# Substitutions in a minibinder against a YCII-related domain-containing protein

The target was a YCII-related domain-containing protein from Francisellaceae.

Target sequence: MQIHIIDLHYLVEENEVAKIRPAHRDFLDIGYKEGVFLASGPKIPKTGGIILALGSIETIKKFIKKDPFYLHEIAKYSFKTFDAVKHADVLTNL

Starting binder sequence: SKELSDEELDKLAEEAQEYVRKKYKGYSVEELMAGALKYLEEKGLPKAVNIVVSTSKKGVYVNVFRAR

The predicted pose of the binder on its target:
Amino acid sequence: MQIHIIDLHYLVEENEVAKIRPAHRDFLDIGYKEGVFLASGPKIPKTGGIILALGSIETIKKFIKKDPFYLHEIAKYSFKTFDAVKHADVLTNL
Amino acid sequence: SKELSDEELDKLAEEAQEYVRKKYKGYSVEELMAGALKYLEEKGLPKAVNIVVSTSKKGVYVNVFRAR
Repeated sequence: MQIHIIDLHYLVEENEVAKIRPAHRDFLDIGYKEGVFLASGPKIPKTGGIILALGSIETIKKFIKKDPFYLHEIAKYSFKTFDAVKHADVLTNL
Repeated sequence: SKELSDEELDKLAEEAQEYVRKKYKGYSVEELMAGALKYLEEKGLPKAVNIVVSTSKKGVYVNVFRAR
């Protein structure tokens, strides 16, 4: 199972991030419903966020281009992919 | 209902985006959403899609996704 780690690094101050965050969350909810996103949340410390995604990297990158944080240049995106050769049983039927 | 390609959905999203940019300058995100939905409904796009509308100093964006 391939899991994509999508690292978002904020390019703007929190007050600008907060203006777009509701739309970003709506986008994430669609990703969850589509089965594209597994989990997401702010980093600790909150310099950005992480999104965990499933499927082909090409599909994920096309999906990410519709993220309000991408469109409004709120964050810089980087991608890491790993093969989850071992994983918890909760991930077996995703 | 007819099944649209990803390219056709993206084109409709761009059309809805241009529609709200012209008709709803300075409106709230909720009003922009309503305008975009109205445009898409008039084009015959059914409940089989979800939309996301966002706005900033960079402008208004409308994106359309398949509903599953």

All structures and binding outcomes described here were computed, and none was measured.

Mutant 1. The starting binder, the first baseline, received p.Ser54Val and p.Gly59Gln. Ser54, in the first strand, had rested against target Pro68 and hydrogen-bonded to target His72, which loop residue Gly59 only grazed. With both substitutions made, the binder was predicted to bind far worse. No reliable binding arrangement emerged, and the pair was dropped. Valine's lack of a hydroxyl for His72 may have mattered, as may the loss of a flexible glycine.

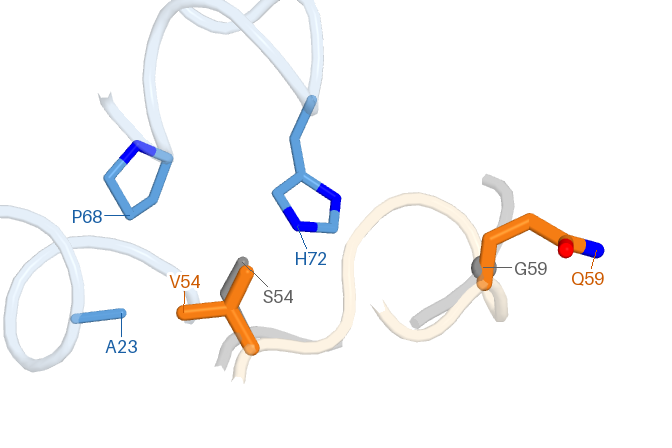
Substitutions p.Ser54Val and p.Gly59Gln overlaid on the baseline pose, with old side chains gray, new ones orange, and target Ala23, Pro68 and His72 blue. In every panel, a dashed line is a polar contact in that particular model; a bond that most other predictions lack is treated as absent in the text.

Mutant 2. This mutant combined p.Thr55Ser and p.Phe65Arg. First-strand Thr55 had brushed target Ile20 and His72, while second-strand Phe65 had nestled against target Phe27, Ile30, Phe63 and Lys66. The computed guess was that the pair greatly weakened binding, so the baseline stood. The mutant could not be placed with confidence, plausibly because a charged arginine suited neither the hydrophobic patch nor the lysine beside it.

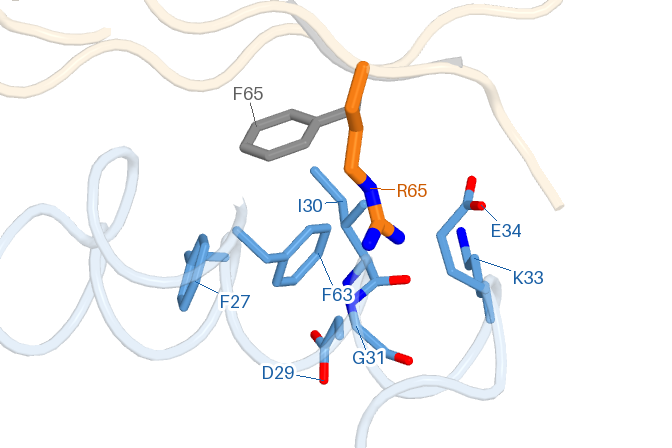
Substitution p.Phe65Arg overlaid on the baseline pose near target Phe27, Ile30, Glu34 and Phe63.

Mutant 3. The binder was altered by p.Val52Leu and p.Tyr61Gln. First-strand Val52 had lightly touched target Ala23, Asp26, Phe27, Ile30 and Pro68, and second-strand Tyr61 had leaned on target Leu71 and His72. The predicted grip loosened sharply, and neither change was kept. No trustworthy complex was obtained. Losing the aromatic ring was one possible cause, and a poor fit for leucine another.

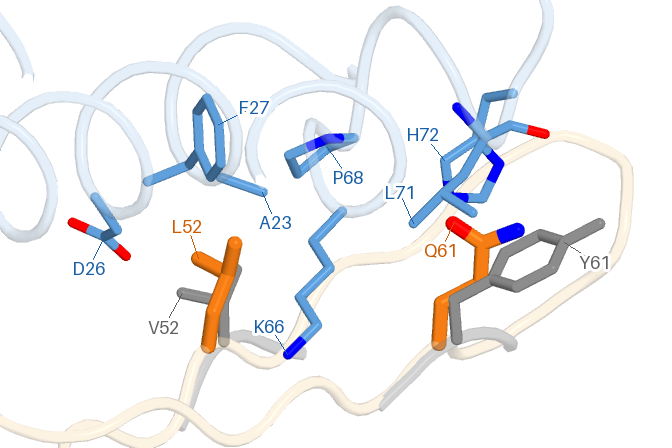
Substitutions p.Val52Leu and p.Tyr61Gln overlaid on the baseline pose near target Ala23, Phe27, Leu71 and His72.

Mutant 4. The single substitution p.Thr55Gln lengthened a side chain that had skimmed target Ile20 and His72. It counted as an upgrade to predicted binding and entered the baseline. Gln55 touched the same residues just as faintly, but binder Val52 now sat against target Ala23. The benefit may have come from a small shift of the strand, since the glutamine's own contacts did not explain it.

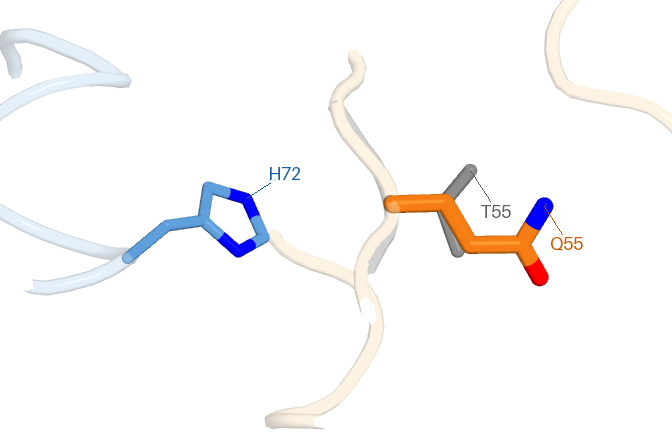
Substitution p.Thr55Gln beside target His72.

Mutant 5. Next came p.Val52Ile and p.Asn63Gln. Val52 had been resting on target Ala23 and Asp26, and second-strand Asn63 on target Lys66. When both were made, predicted binding went up, giving a new baseline. Ile52 also packed against target Phe27 and Ile30, while Gln63 added contact with target Leu71 and a hydrogen bond to the Lys66 backbone. Binder Ser54 lost its packing against target Pro68. Fuller hydrophobic coverage, the new bond, or both probably outweighed that loss.

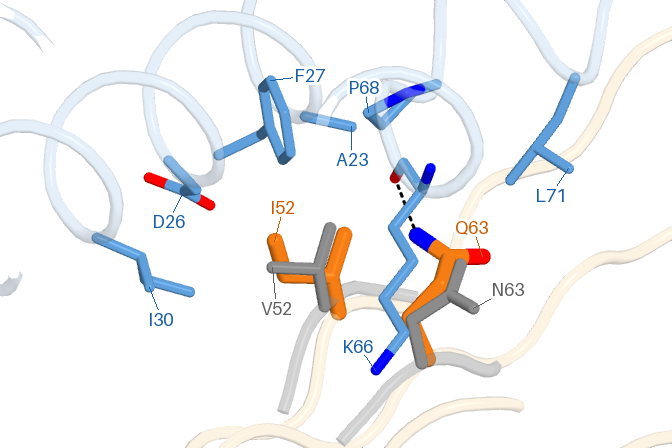
Substitutions p.Val52Ile and p.Asn63Gln with target Ala23, Asp26, Phe27, Ile30, Lys66 and Leu71.

Mutant 6. The two strands received p.Asn50Met and p.Val64Glu. Asn50 had lain against target Ile30, and Val64 had only grazed target Lys66. With these changes, the binder was expected to bind far worse, and they were discarded. Met50 still met Ile30 and Glu64 made a backbone hydrogen bond to Lys66, but binder Tyr61 and Gln63 lost their bonds to the backbones of target Leu71 and Lys66. Glutamate, a poorer strand former than valine, may have unsettled its neighbors.

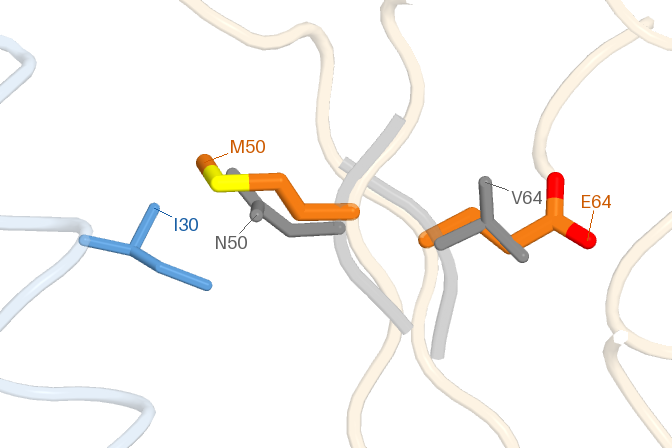
Substitutions p.Asn50Met and p.Val64Glu with target Ile30.

Mutant 7. In the binder's second helix, p.Met33Lys replaced a residue that had no lasting contact with the target. The prediction was that it left binding about unchanged, and the baseline was retained. The lysine made no steady contact either, which probably explained why the added charge mattered so little.

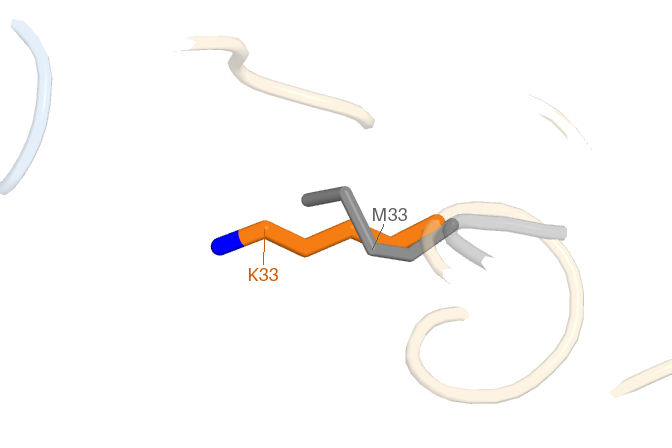
Substitution p.Met33Lys, with no target residue near enough to draw.

Mutant 8. The binder was altered by p.Lys11Glu, p.Arg21Ile and p.Leu32Lys in its helices, together with p.Asn50Gln. Only Asn50 had steadily touched the target, at Ile30. The modelled grip stayed much as it was, and the set was not adopted. Gln50 kept that contact and the helix positions gained none, suggesting that one amide had simply stood in for another at the interface.

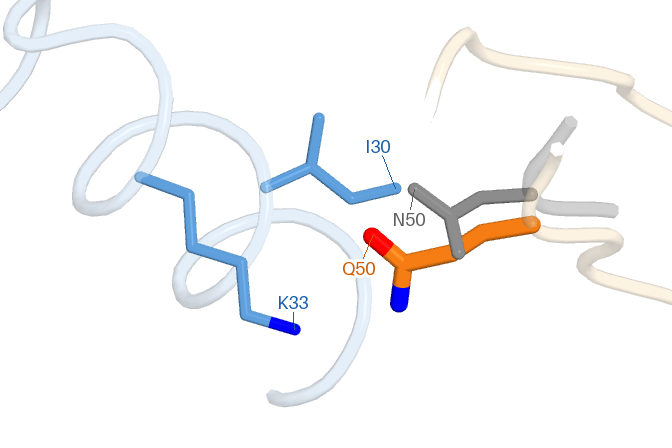
Substitution p.Asn50Gln beside target Ile30 and Lys33.

Mutant 9. This mutant carried p.Tyr27Lys, p.Met33Lys, p.Asn50Leu and p.Gln63Ser. Loop residue Tyr27 and helical Met33 had lacked steady target contacts. Asn50 had met target Ile30, and Gln63 had touched target Lys66 and Leu71 while bonding to the Lys66 backbone. The set amounted to a predicted upgrade and became the baseline. Leu50 offered Ile30 a hydrophobic partner, and Ser63 kept the hydrogen bond without the packing. Binder Val64 and Arg68 gained backbone hydrogen bonds to target Lys66 and Lys33, respectively. The small serine perhaps let the strand settle closer, though no substitution could be credited alone.

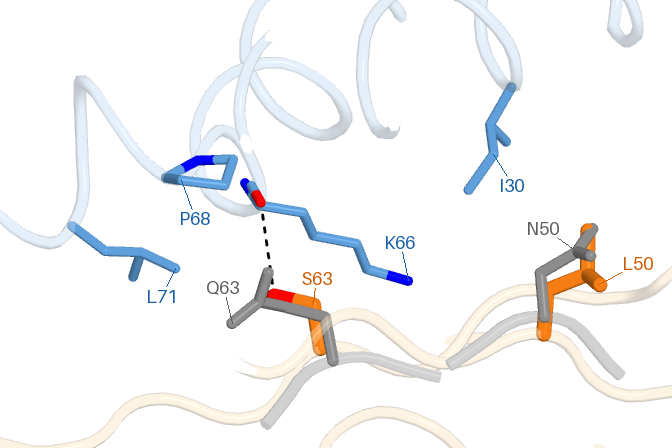
Substitutions p.Gln63Ser and p.Asn50Leu with target Ile30, Lys66, Pro68 and Leu71.

Mutant 10. Here the substitutions were p.Ile52Ser, p.Lys58Tyr, p.Ser63Val and p.Val64Met. Ile52 had covered target Ala23, Asp26, Phe27 and Ile30. Loop residue Lys58 had touched target His72 and formed a salt bridge with target Glu73, while Ser63 and Val64 had hydrogen-bonded to target Lys66. Once these were made, predicted binding went down steeply, and the baseline stood. Ser52 merely brushed target Pro68, Tyr58 lacked the salt bridge, and Val63 lacked serine's bond, although Met64 kept its backbone bond. Binder Arg68 also lost its bond to target Lys33. These losses probably added up.

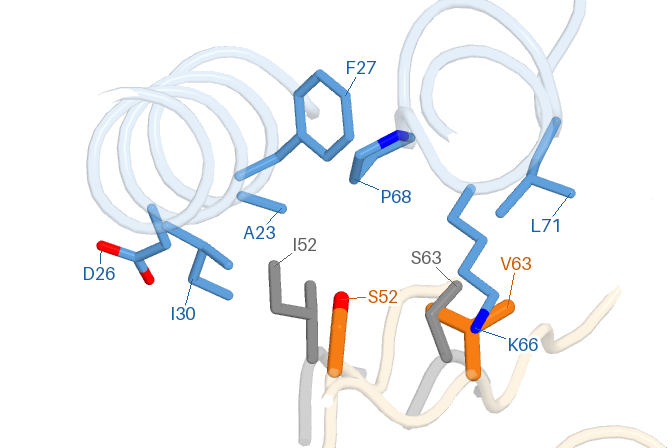
Substitutions p.Ile52Ser and p.Ser63Val with target Ala23, Phe27, Ile30, Lys66 and Pro68.

Mutant 11. The next pair was p.Glu7His and p.Phe65Pro. First-helix Glu7 had no steady target partner, whereas Phe65 had engaged target Phe27, Ile30, Phe63 and Lys66. With this pair, the binder was predicted to bind worse, so it was set aside. His7 stayed uninvolved and Pro65 still reached the patch, but binder Val64 and Arg68 lost their backbone bonds, and Arg68 its salt bridge with target Glu34. Binder Ala67 gained contacts with target Glu34 and Val36, while binder Arg66 approached the like-charged target Lys66. Proline's constrained backbone likely distorted the strand's end.

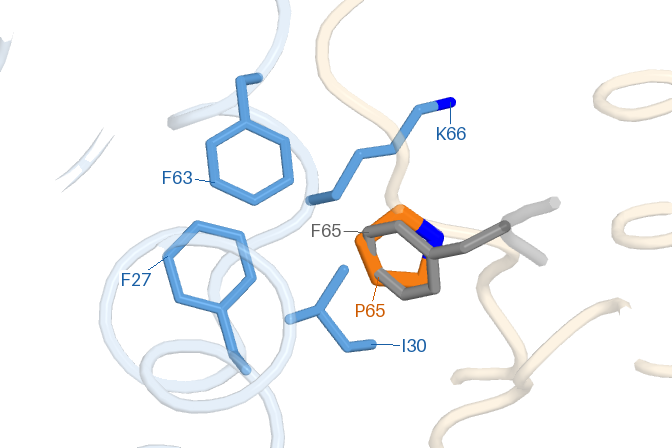
Substitution p.Phe65Pro against target Phe27, Ile30, Phe63 and Lys66.

Mutant 12. This mutant joined p.Ser54Leu with p.Phe65Tyr. Ser54 had hydrogen-bonded to target His72, and Phe65 had occupied the patch around target Phe27 and Phe63. The computed guess was much weaker binding, and both were dropped. No dependable structure was available to explain it. Leucine could not supply serine's bond, and tyrosine may have pushed a hydroxyl into nonpolar surroundings.

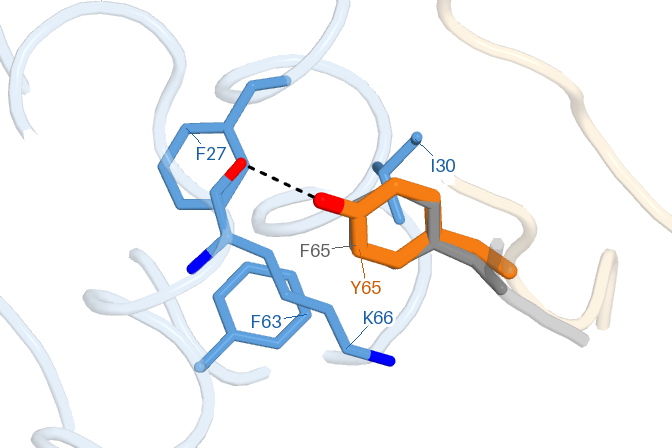
Substitution p.Phe65Tyr with target Phe27, Ile30, Phe63 and Lys66.

Mutant 13. The binder was altered by p.Glu31Val in the second helix, p.Pro46Leu and p.Ala48Tyr in a loop, and p.Tyr61Phe. Only Tyr61 had steady contacts, lying against target Leu71 and His72 and hydrogen-bonding to the Leu71 backbone. The predicted grip tightened, and all four entered the baseline. Phe61 kept the packing without the bond, and the others still made no lasting contact. The hydroxyl thus seemed dispensable, but the contacts did not reveal the source of the gain.

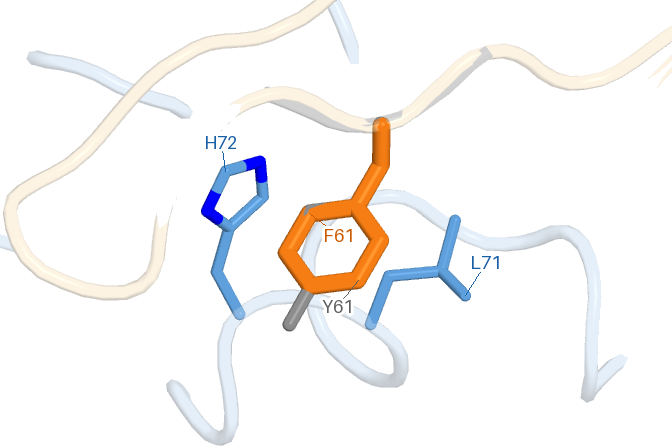
Substitution p.Tyr61Phe against target Leu71 and His72.

Mutant 14. The substitutions p.Tyr48Asn and p.Ser63Asn followed. Tyr48 had no steady target contact, while Ser63 had bonded to the backbone of target Lys66. The pair rated as a downgrade to predicted binding and was not kept. Asn48 remained uninvolved, Asn63 touched Lys66 without the hydrogen bond, and binder Val64 lost its backbone bond to that residue too. Weaker anchoring at Lys66 was the likely cause.

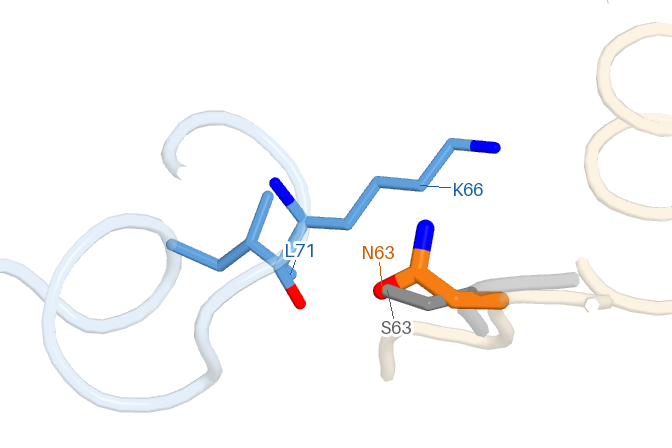
Substitution p.Ser63Asn beside target Lys66 and Leu71.

Mutant 15. This mutant combined p.Gln55Val, p.Lys57Arg, p.Phe61Tyr and p.Ser63Asn. Gln55 had skimmed target Ile20 and His72, and loop residue Lys57 target Glu16. Phe61 had covered target Leu71 and His72, and Ser63 had bonded to target Lys66. When all were made, predicted binding went down, leaving the baseline in place. Val55 and Tyr61 kept similar contacts, and Arg57 held none steadily. Binder positions 63 and 64 again lost their bonds to Lys66, which pointed toward the shared asparagine without isolating it.

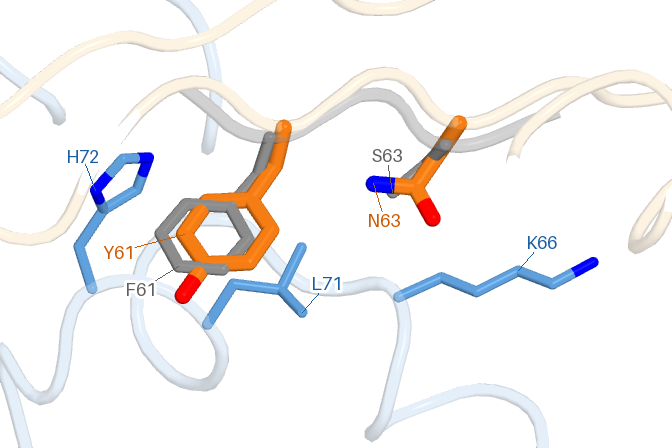
Substitutions p.Phe61Tyr and p.Ser63Asn with target Lys66, Leu71 and His72.

Mutant 16. The lone substitution p.Lys58Arg changed the loop residue that had touched target His72 and paired with target Glu73. With it, the binder was expected to bind about equally well, and lysine stayed. Arginine reproduced both the packing and the salt bridge, suggesting that either long, positive side chain served.

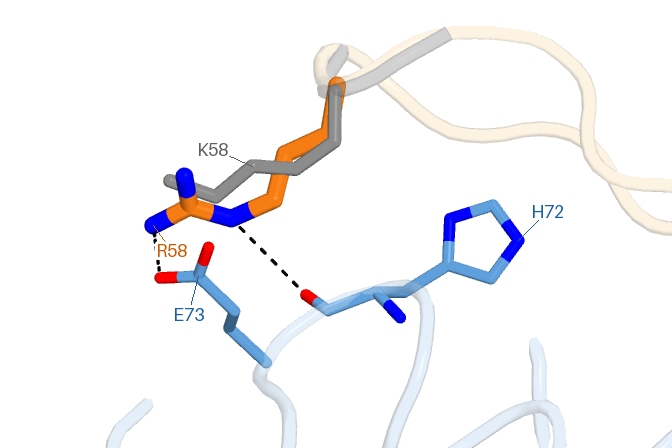
Substitution p.Lys58Arg beside target His72 and Glu73.

Mutant 17. The binder received p.Ile52Asn, p.Ser56Ile, p.Phe61Tyr and p.Phe65Ile. Ile52 and Phe65 had shared target Phe27 and Ile30, loop residue Ser56 had hydrogen-bonded to target His72, and Phe61 had rested on target Leu71 and His72. The prediction was that the set greatly weakened binding, and it was rejected. No convincing placement was found. Thinner hydrophobic coverage and removal of a hydroxyl facing His72 were plausible contributors.

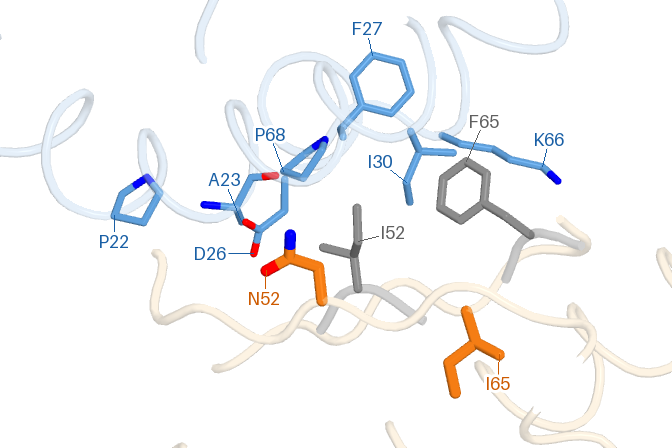
Substitutions p.Ile52Asn and p.Phe65Ile overlaid on the baseline pose near target Ala23, Phe27, Ile30 and Lys66.

Mutant 18. The binder was altered by p.Leu9Lys, p.Asp10Thr, p.Lys57Arg and p.Phe65Ser. In the first helix, Leu9 had grazed target Lys66 and Asp10 had formed a salt bridge with it. Lys57 had brushed target Glu16, and Phe65 had covered the target's hydrophobic patch. The modelled grip loosened greatly, and the baseline stood. The binder adopted a different pose, in which Thr10 just reached target Ile30 and the other three made no steady contact. Losing both ring and salt bridge probably undermined the original arrangement.

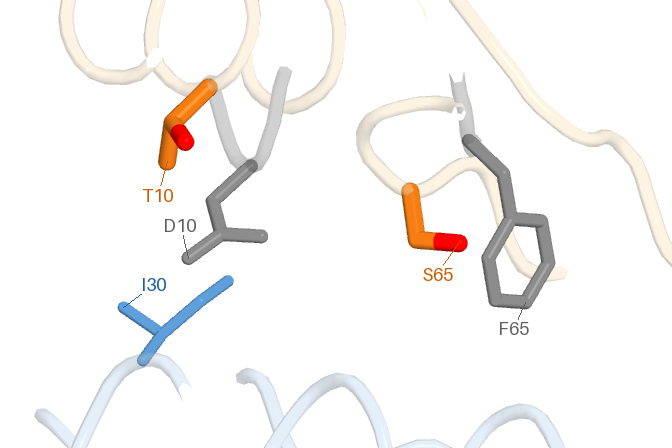
Substitutions p.Phe65Ser and p.Asp10Thr near target Ile30, with the baseline binder overlaid on the new pose.

Mutant 19. The single substitution p.Phe61Glu replaced the ring that had lain on target Leu71 and His72. It counted as a predicted downgrade and was not adopted. Glu61 still touched both residues, but binder Ser54 and Lys58 lost packing against His72, and binder Asp10 lost its salt bridge with target Lys66. A new backbone bond from Ser54 to His72 and a salt bridge from binder Lys57 to target Glu16 apparently did not compensate. A nonpolar ring likely suited this surface better than a carboxylate.

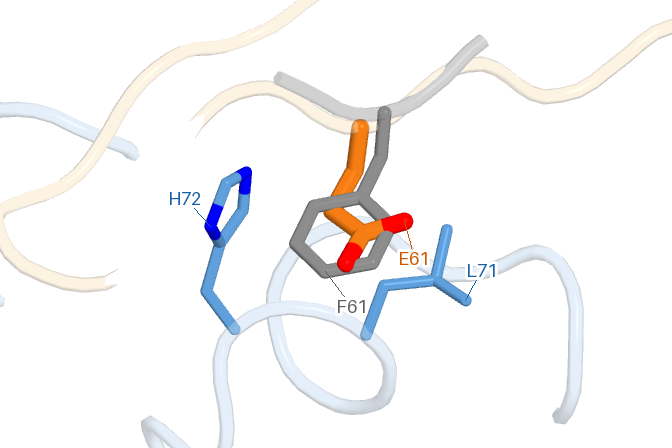
Substitution p.Phe61Glu against target Leu71 and His72.

The best design was mutant 13, which was predicted to bind far better than the starting binder and had a confidently modelled interface.

Final binder sequence: SKELSDEELDKLAEEAQEYVRKKYKGKSVEVLKAGALKYLEEKGLLKYVLIIVSQSKKGVFVSVFRAR

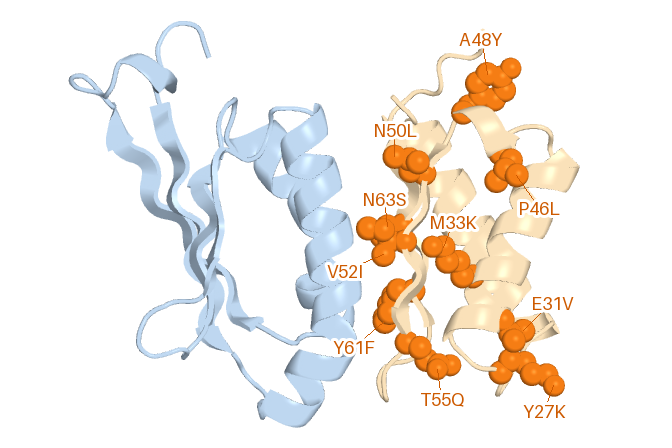
The whole final complex, with the target pale blue, the binder pale orange and side chains that differ from the start as orange spheres.

The predictions favored hydrophobic coverage of the target helix bearing Ala23, Phe27 and Ile30, supplied by binder Leu50, Ile52 and Phe65. Around target Leu71, His72 and Glu73, they favored an aromatic ring at binder position 61, small hydrogen-bonding serines at 54 and 56, and lysine or arginine at 58. Target Lys66 was held by a salt bridge from binder Asp10 and hydrogen bonds from binder Ser63 and the Val64 backbone. Glutamine at binder position 55 helped despite its faint contacts.

The predictions disfavored glutamate at binder position 61 and every mutant that replaced Phe65, Ser54 or Ser56. They also went against mutants with polar residues at 52, asparagine or valine in place of Ser63, or replacements for Val64. Most of these substitutions came in groups, so the firmest lesson was the overall pattern: keep the hydrophobic patch covered, and preserve the hydrogen bonds to target Lys66 and His72.